Designing a nanobody against a yippee-like protein

The chemical problem at this site on Protein yippee-like, from Basidiomycota, was its mixed character. A binder had to cover nonpolar side chains on strands while also accommodating nearby charges and loops whose backbone groups could otherwise hydrogen-bond to water.

Target sequence: MGLKHLEYLAVPSTLTNGKVFGCRRCKTHLTTSEQIESKNFNGQHGRAYLFTNVVNICTGPAEDRPMTTGLHTVRDVMCAKCGETLGWKYDKAYEANQKYKEGKFILERAMWTDVQ

Starting nanobody: DVQLVESGGGLVQAGGSLRLSCAASGFTFSSYIMYWGRQAPGKGREWVSGITADGSATAYASSVKGRFTISRDNAKNTLYLQMNNLKPEDTALYYCARIIDDGGGDSDRPTFHWGQGTQVTVSS

All structures and outcomes here are a model's predictions, plausible but not checked by experiment. Numbering is sequential along each chain and follows no antibody scheme.

At the start, binder Ile33 and Tyr35 in CDR1, Trp47 in the framework and Ala59 in CDR2 together covered target Asp64, Arg65, Pro66 and Leu71. The binder's CDR3 reached the loops around target Asn42 and Thr68.

1. The first mutant combined p.Ile99Leu and p.Pro110Ile in CDR3, and computed binding went down sharply. Binder Ile99 had rested against target Thr68, and binder Pro110 against target Pro66 and Met67. The mutant could not be placed reliably, so its contacts were unknown. Losing proline's rigidity may have unsettled the loop, but the mutations were not separated.

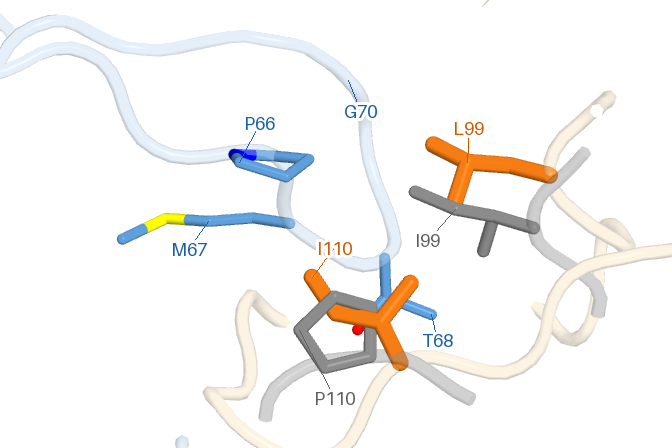
Close-up of p.Pro110Ile and p.Ile99Leu, with old side chains in gray, new ones in orange, and target Pro66, Met67, Thr68 and Gly70 in blue. The close-ups each come from a single predicted structure, whose polar contacts are dashed; some don't hold up in repeat predictions, and the text doesn't count them.

2. With p.Arg109Phe in CDR3, the nanobody was predicted to bind worse. Arginine had hydrogen-bonded to target Gln44, whereas phenylalanine only lay against target Gly43 and Gln44. Binder Ser107 gained a hydrogen bond to target Thr68, but that apparently did not make up for removing a polar partner from the glutamine.

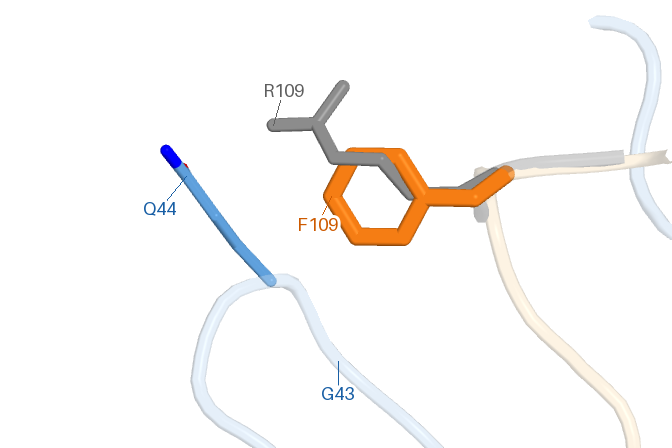
The p.Arg109Phe mutation beside target Gly43 and Gln44.

3. Pairing p.Tyr35Trp in CDR1 with p.Gly105Glu in CDR3 was predicted to be very harmful. Tryptophan kept tyrosine's contacts with target Pro66 and Leu71 and added Gly70. Where glycine had hardly met the target, glutamate hydrogen-bonded to target Ser38, Tyr100 and Asn40. However, binder Ile33 came off target Leu71, and binder Phe112 off target Pro66. The added bulk may have disturbed packing worth more than the new bonds.

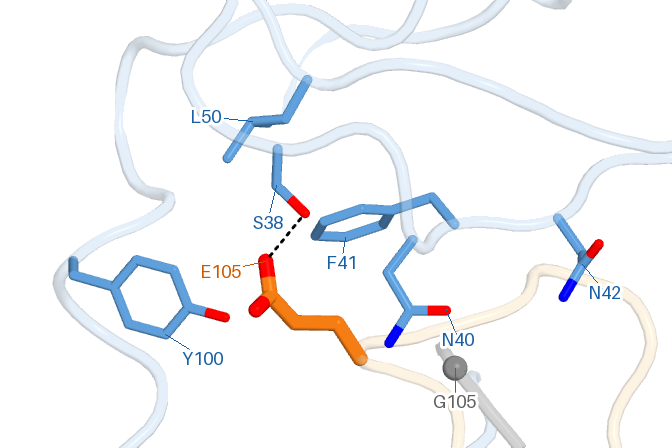
The p.Gly105Glu mutation among target Ser38, Asn40, Phe41 and Tyr100.

4. Computed binding went down steeply with p.Gly50Ser in CDR2. The glycine had only grazed target Leu71, and the mutant gave no trustworthy complex. A glycine with little contact can still matter by leaving room or permitting a particular backbone shape, and either may have applied here.

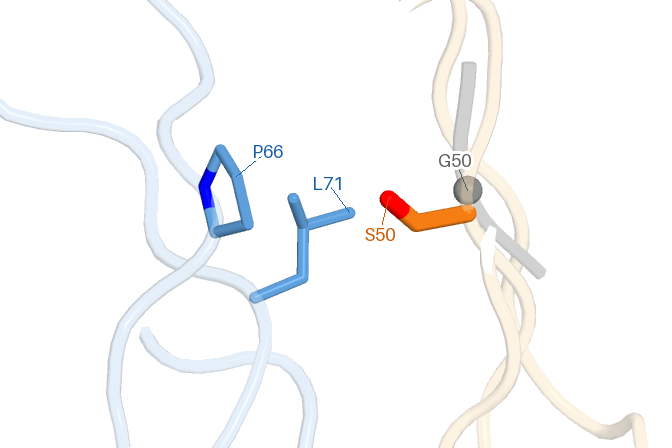
The p.Gly50Ser mutation near target Pro66 and Leu71.

5. A mutant carrying p.Gly50Gln in CDR2 and p.Arg109Asn in CDR3 was predicted to bind far worse. It replaced both the glycine near target Leu71 and the arginine bonded to target Gln44, and its position on the target was uncertain. The result fitted a need for glycine at binder position 50, although either mutation could have contributed.

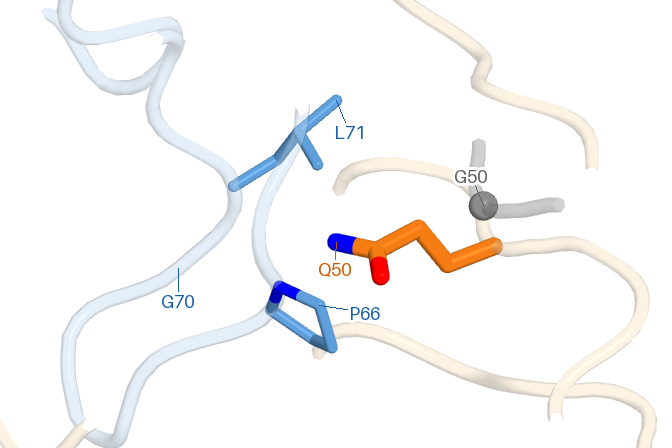
The p.Gly50Gln mutation with target Pro66, Gly70 and Leu71.

6. On its own, p.Pro110Trp in CDR3 was predicted to be strongly harmful. Proline had fitted against target Pro66 and Met67, and no dependable arrangement emerged with tryptophan. As in mutant 1, the loop may have needed proline's compact ring and restricted backbone.

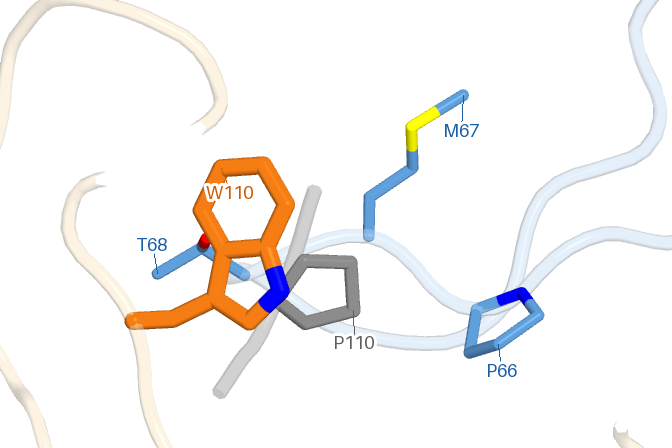
The p.Pro110Trp mutant laid onto the earlier design's pose, with target Pro66, Met67 and Thr68.

7. After p.Ala57Arg in CDR2, computed binding went down a long way. Arginine kept alanine's contact with target Tyr94 and hydrogen-bonded to its backbone, but brought a positive charge close to target Lys99. Binder Ile33 also lost target Leu71, and binder Asp108 lost target Met67. Repulsion and disturbed packing probably outweighed the added hydrogen bonding.

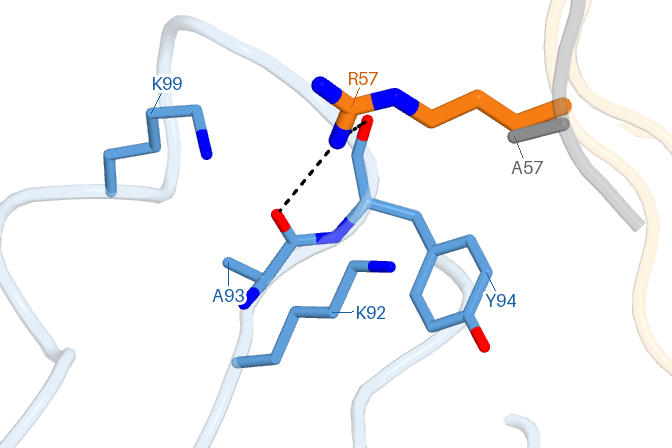
The p.Ala57Arg mutation beside target Lys92, Ala93, Tyr94 and Lys99.

8. The CDR2 mutation p.Ile51Pro was predicted to be harmful. Both residues only brushed target Leu71, so direct contact did not explain it. Elsewhere, binder Tyr35, Trp47 and Thr52 gained contacts while binder Ile33, Asp108 and Pro110 lost some, suggesting that proline changed how the nanobody sat.

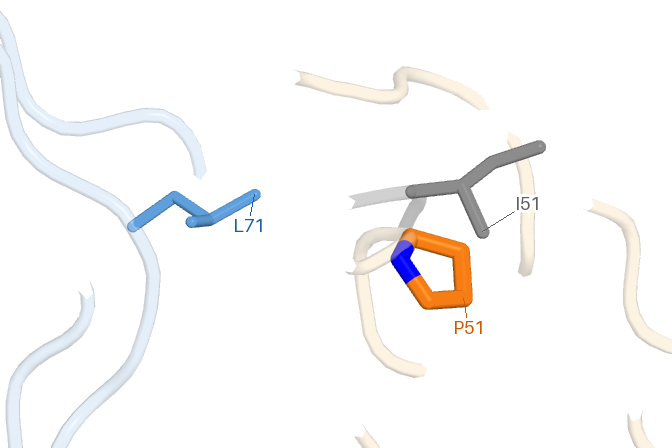
The p.Ile51Pro mutation and target Leu71.

9. In CDR1, p.Ile33Arg was predicted to be harmless, leaving computed binding about level. Isoleucine had touched target Leu71 and Glu95. Arginine gave up the leucine but formed a salt bridge with target Glu95 and a hydrogen bond to the backbone of target Thr69. This looked like an even trade of nonpolar for polar contact, and the starting nanobody remained the best design so far.

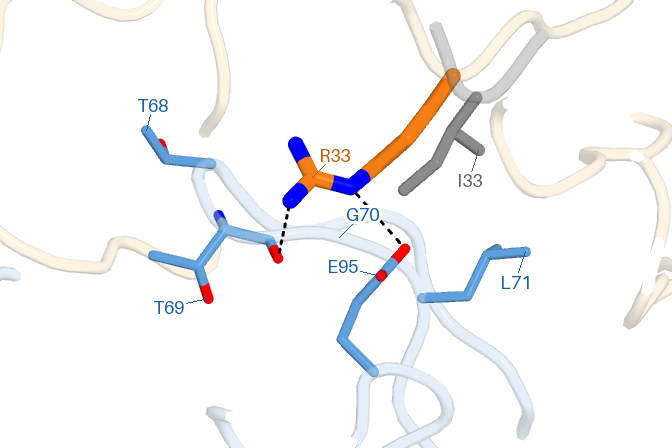
The p.Ile33Arg mutation among target Thr69, Gly70, Leu71 and Glu95.

10. Computed binding went up with p.Ser107Gly in CDR3. Glycine lost serine's contact with target Asn42, but kept the backbone pairing with target Thr68 and added a hydrogen bond from its own backbone to that residue. Its flexibility may have let the loop settle more comfortably, even though binder Asp106 lost some hydrogen bonds. This mutant became the best design so far.

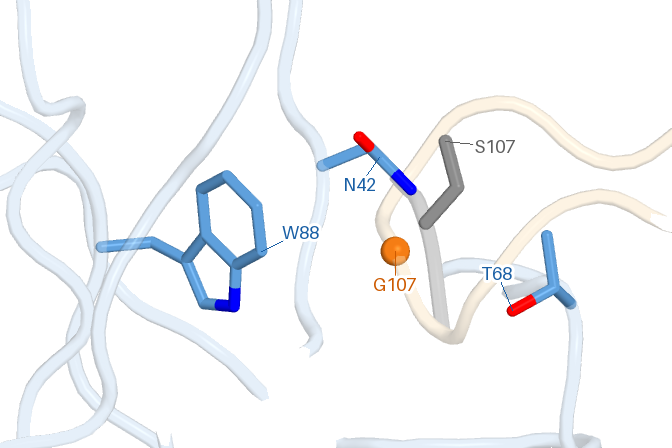
The p.Ser107Gly mutation with target Asn42, Thr68 and Trp88.

11. Adding p.Ile99Leu and p.Asp106Ala to that design's CDR3 was predicted to be severely harmful. Binder Ile99 had by then made little contact, whereas binder Asp106 hydrogen-bonded to target Thr68 and Thr69 and formed a salt bridge with target Lys101. The model found no convincing placement for the mutant. Losing the carboxylate was a plausible cause, but the leucine, also present in mutant 1, could not be cleared.

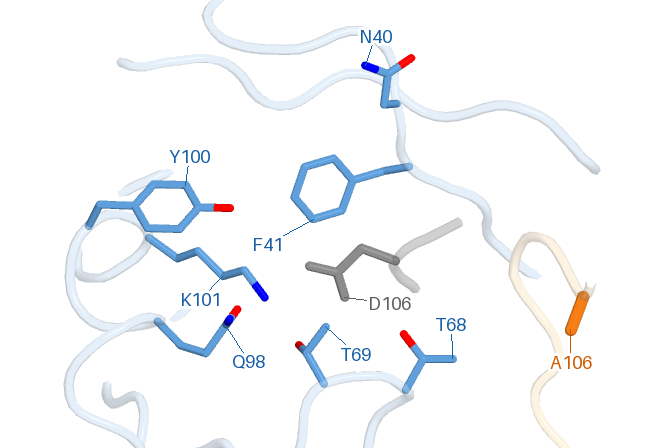
The p.Asp106Ala mutation laid onto the earlier design's pose, with target Phe41, Thr68, Thr69 and Lys101.

12. With p.Thr52Asn in CDR2 and the reversion p.Gly107Ser in CDR3, the nanobody was predicted to bind much worse. Asparagine lost threonine's packing against target Tyr94, while serine regained target Asn42 but dropped glycine's extra bond to target Thr68. Undoing mutant 10 probably explained part of the loss, and the missing tyrosine contact may have added to it.

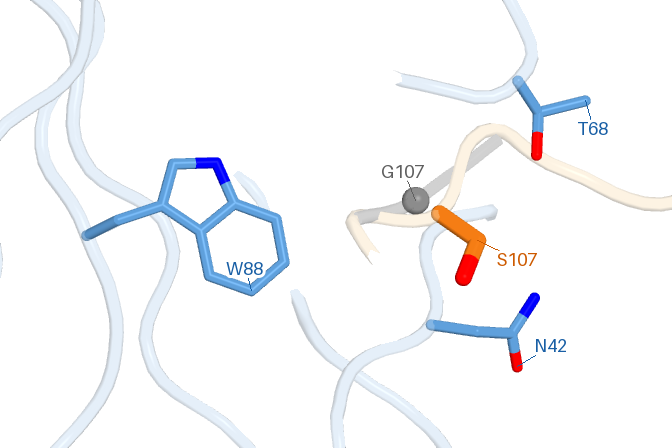
The p.Gly107Ser mutation near target Asn42, Thr68 and Trp88.

13. At the same CDR3 position, p.Gly107Thr sent computed binding far down. Threonine kept glycine's bonds to target Thr68 and added contact with target Asn42, and binder Asp106 gained hydrogen bonds, although binder Ala59 left target Tyr94. These contacts hardly explained so large a loss. A branched side chain may have strained the loop.

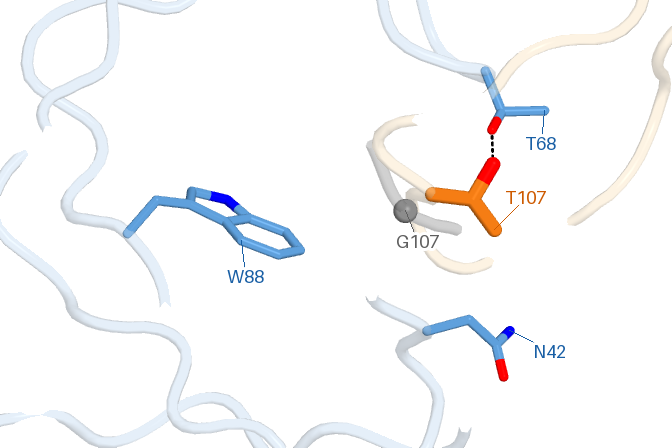
The p.Gly107Thr mutation beside target Asn42, Thr68 and Trp88.

14. Together, p.Thr52Ile in CDR2 and p.Asp106Tyr in CDR3 were predicted to be harmful. Isoleucine preserved the contact with target Tyr94. The new tyrosine still lay against target Phe41 and Thr69 and paired with the backbone of target Asn42, but lacked aspartate's bonds to target Thr68, Thr69 and Lys101. That polar loss seemed the likelier cause, though it was not isolated.

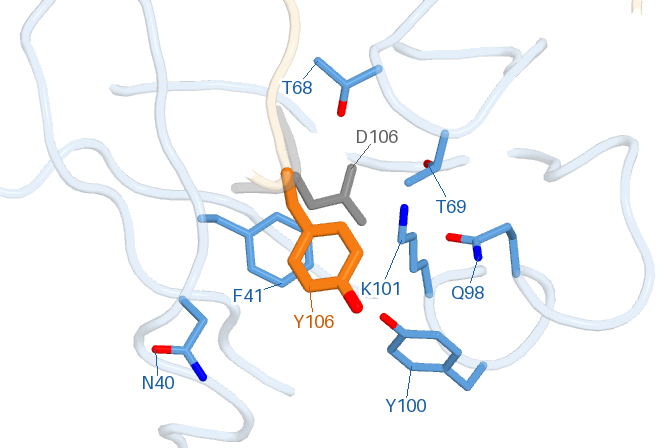
The p.Asp106Tyr mutation among target Phe41, Thr68, Thr69 and Lys101.

15. The combination of p.Thr52Val in CDR2 and p.Asp108Trp in CDR3 was predicted to be helpful. Valine, like threonine, rested on target Tyr94. Aspartate had leaned only on target Trp88, whereas tryptophan also reached target Gly43, Gln44, Arg65 and Met67, with backbone hydrogen bonds to target Asn42 and Arg65. Binder Arg109 gained hydrogen bonds too. The broad indole ring probably filled space that aspartate had left open, although this mutant could not apportion the credit. Both mutations joined Gly107 in the best design so far.

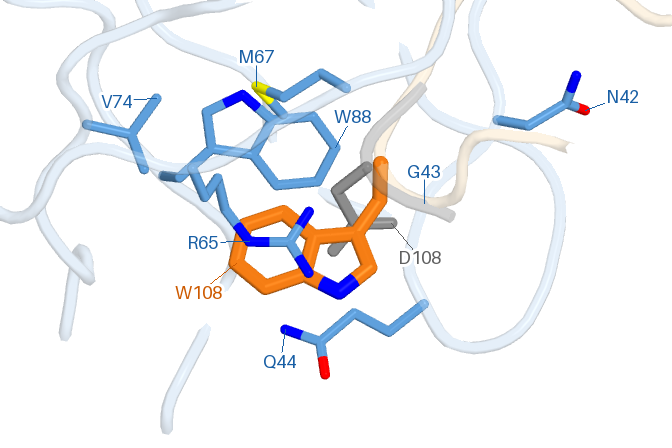
The p.Asp108Trp mutation with target Asn42, Gln44, Arg65, Met67 and Trp88.

16. Computed binding went down heavily with p.Ile33Tyr in CDR1 plus p.Phe112Ile in CDR3. Binder Ile33 had contacted target Leu71 and Glu95, and binder Phe112 had covered target Pro66. Without a reliable model of the new complex, crowding by tyrosine and loss of the phenylalanine ring both remained possible explanations.

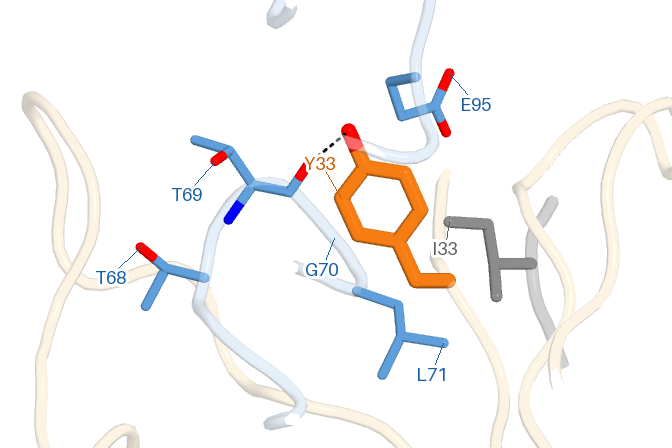
The p.Ile33Tyr mutation near target Thr69, Gly70, Leu71 and Glu95.

17. A CDR3 mutant with p.Asp106Ile and the reversion p.Trp108Asp was predicted to bind worse. Isoleucine retained the packing and backbone pairing at its position, but lost the hydrogen bond to target Thr69 and the salt bridge to target Lys101. Binder Asp108 reached only target Trp88. Either loss could have lowered computed binding.

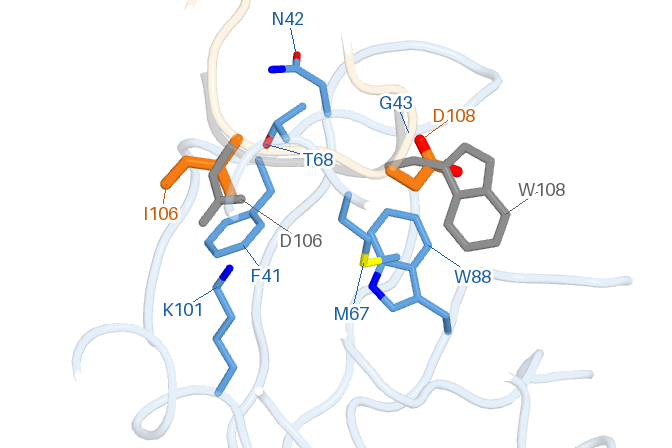
The p.Trp108Asp and p.Asp106Ile mutations with target Phe41, Asn42, Met67, Trp88 and Lys101.

18. By itself, p.Trp108Met in CDR3 was predicted to be very harmful. Methionine kept the backbone pairing with target Asn42 and the contact with target Trp88, but not tryptophan's reach to target Gly43, Gln44, Arg65 and Met67. Binder Arg109 lost hydrogen bonds, and binder Trp47 came off target Arg65. This single change suggested that the ring's size and shape mattered beyond simple hydrophobicity.

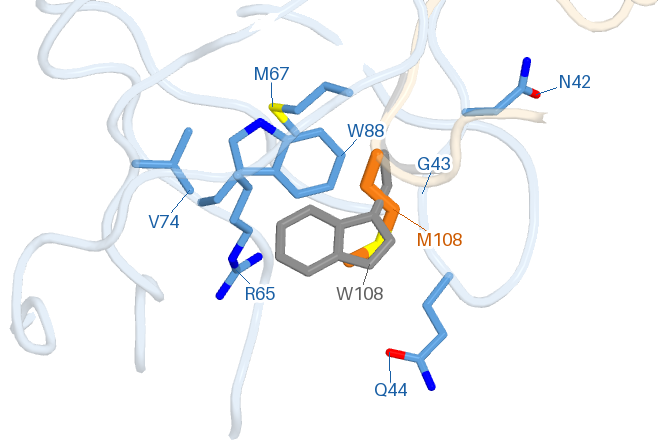
The p.Trp108Met mutation among target Asn42, Gln44, Arg65, Met67 and Trp88.

The best design overall was mutant 15, carrying p.Thr52Val, p.Ser107Gly and p.Asp108Trp. It was predicted to bind far better than the start, with a confidently modelled interface.

Final sequence: DVQLVESGGGLVQAGGSLRLSCAASGFTFSSYIMYWGRQAPGKGREWVSGIVADGSATAYASSVKGRFTISRDNAKNTLYLQMNNLKPEDTALYYCARIIDDGGGDGWRPTFHWGQGTQVTVSS

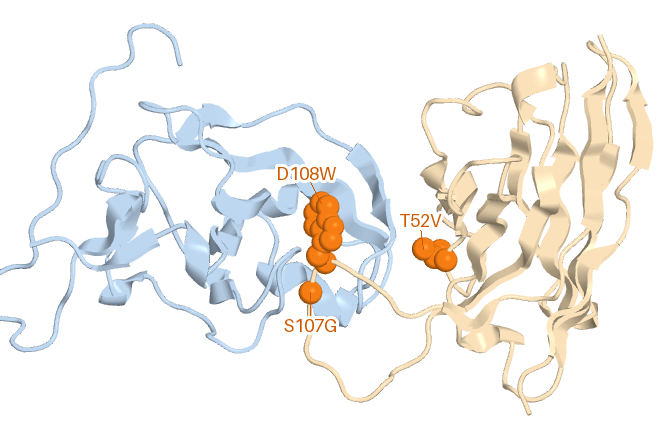
The whole final complex, with the target in pale blue, the binder in pale orange and side chains that differ from the start as orange spheres.

The predictions favored a binder whose CDR3 paired its backbone with target Asn42 and Thr68. In that loop they preferred aspartate at 106 facing target Lys101, glycine at 107, a broad tryptophan at 108, a hydrogen-bonding arginine at 109 and a compact proline at 110. Binder Ile33, Tyr35, Trp47 and Phe112 covered the patch around target Pro66 and Leu71, with arginine tolerated at binder position 33, while the small binder residues Val52, Ala57 and Ala59 met target Tyr94.

They disfavored adding a side chain at binder position 50 or 107, proline at 51, bulk at 110, and arginine at 57 near target Lys99. New hydrogen bonds often failed to raise computed binding when established packing was lost along the way.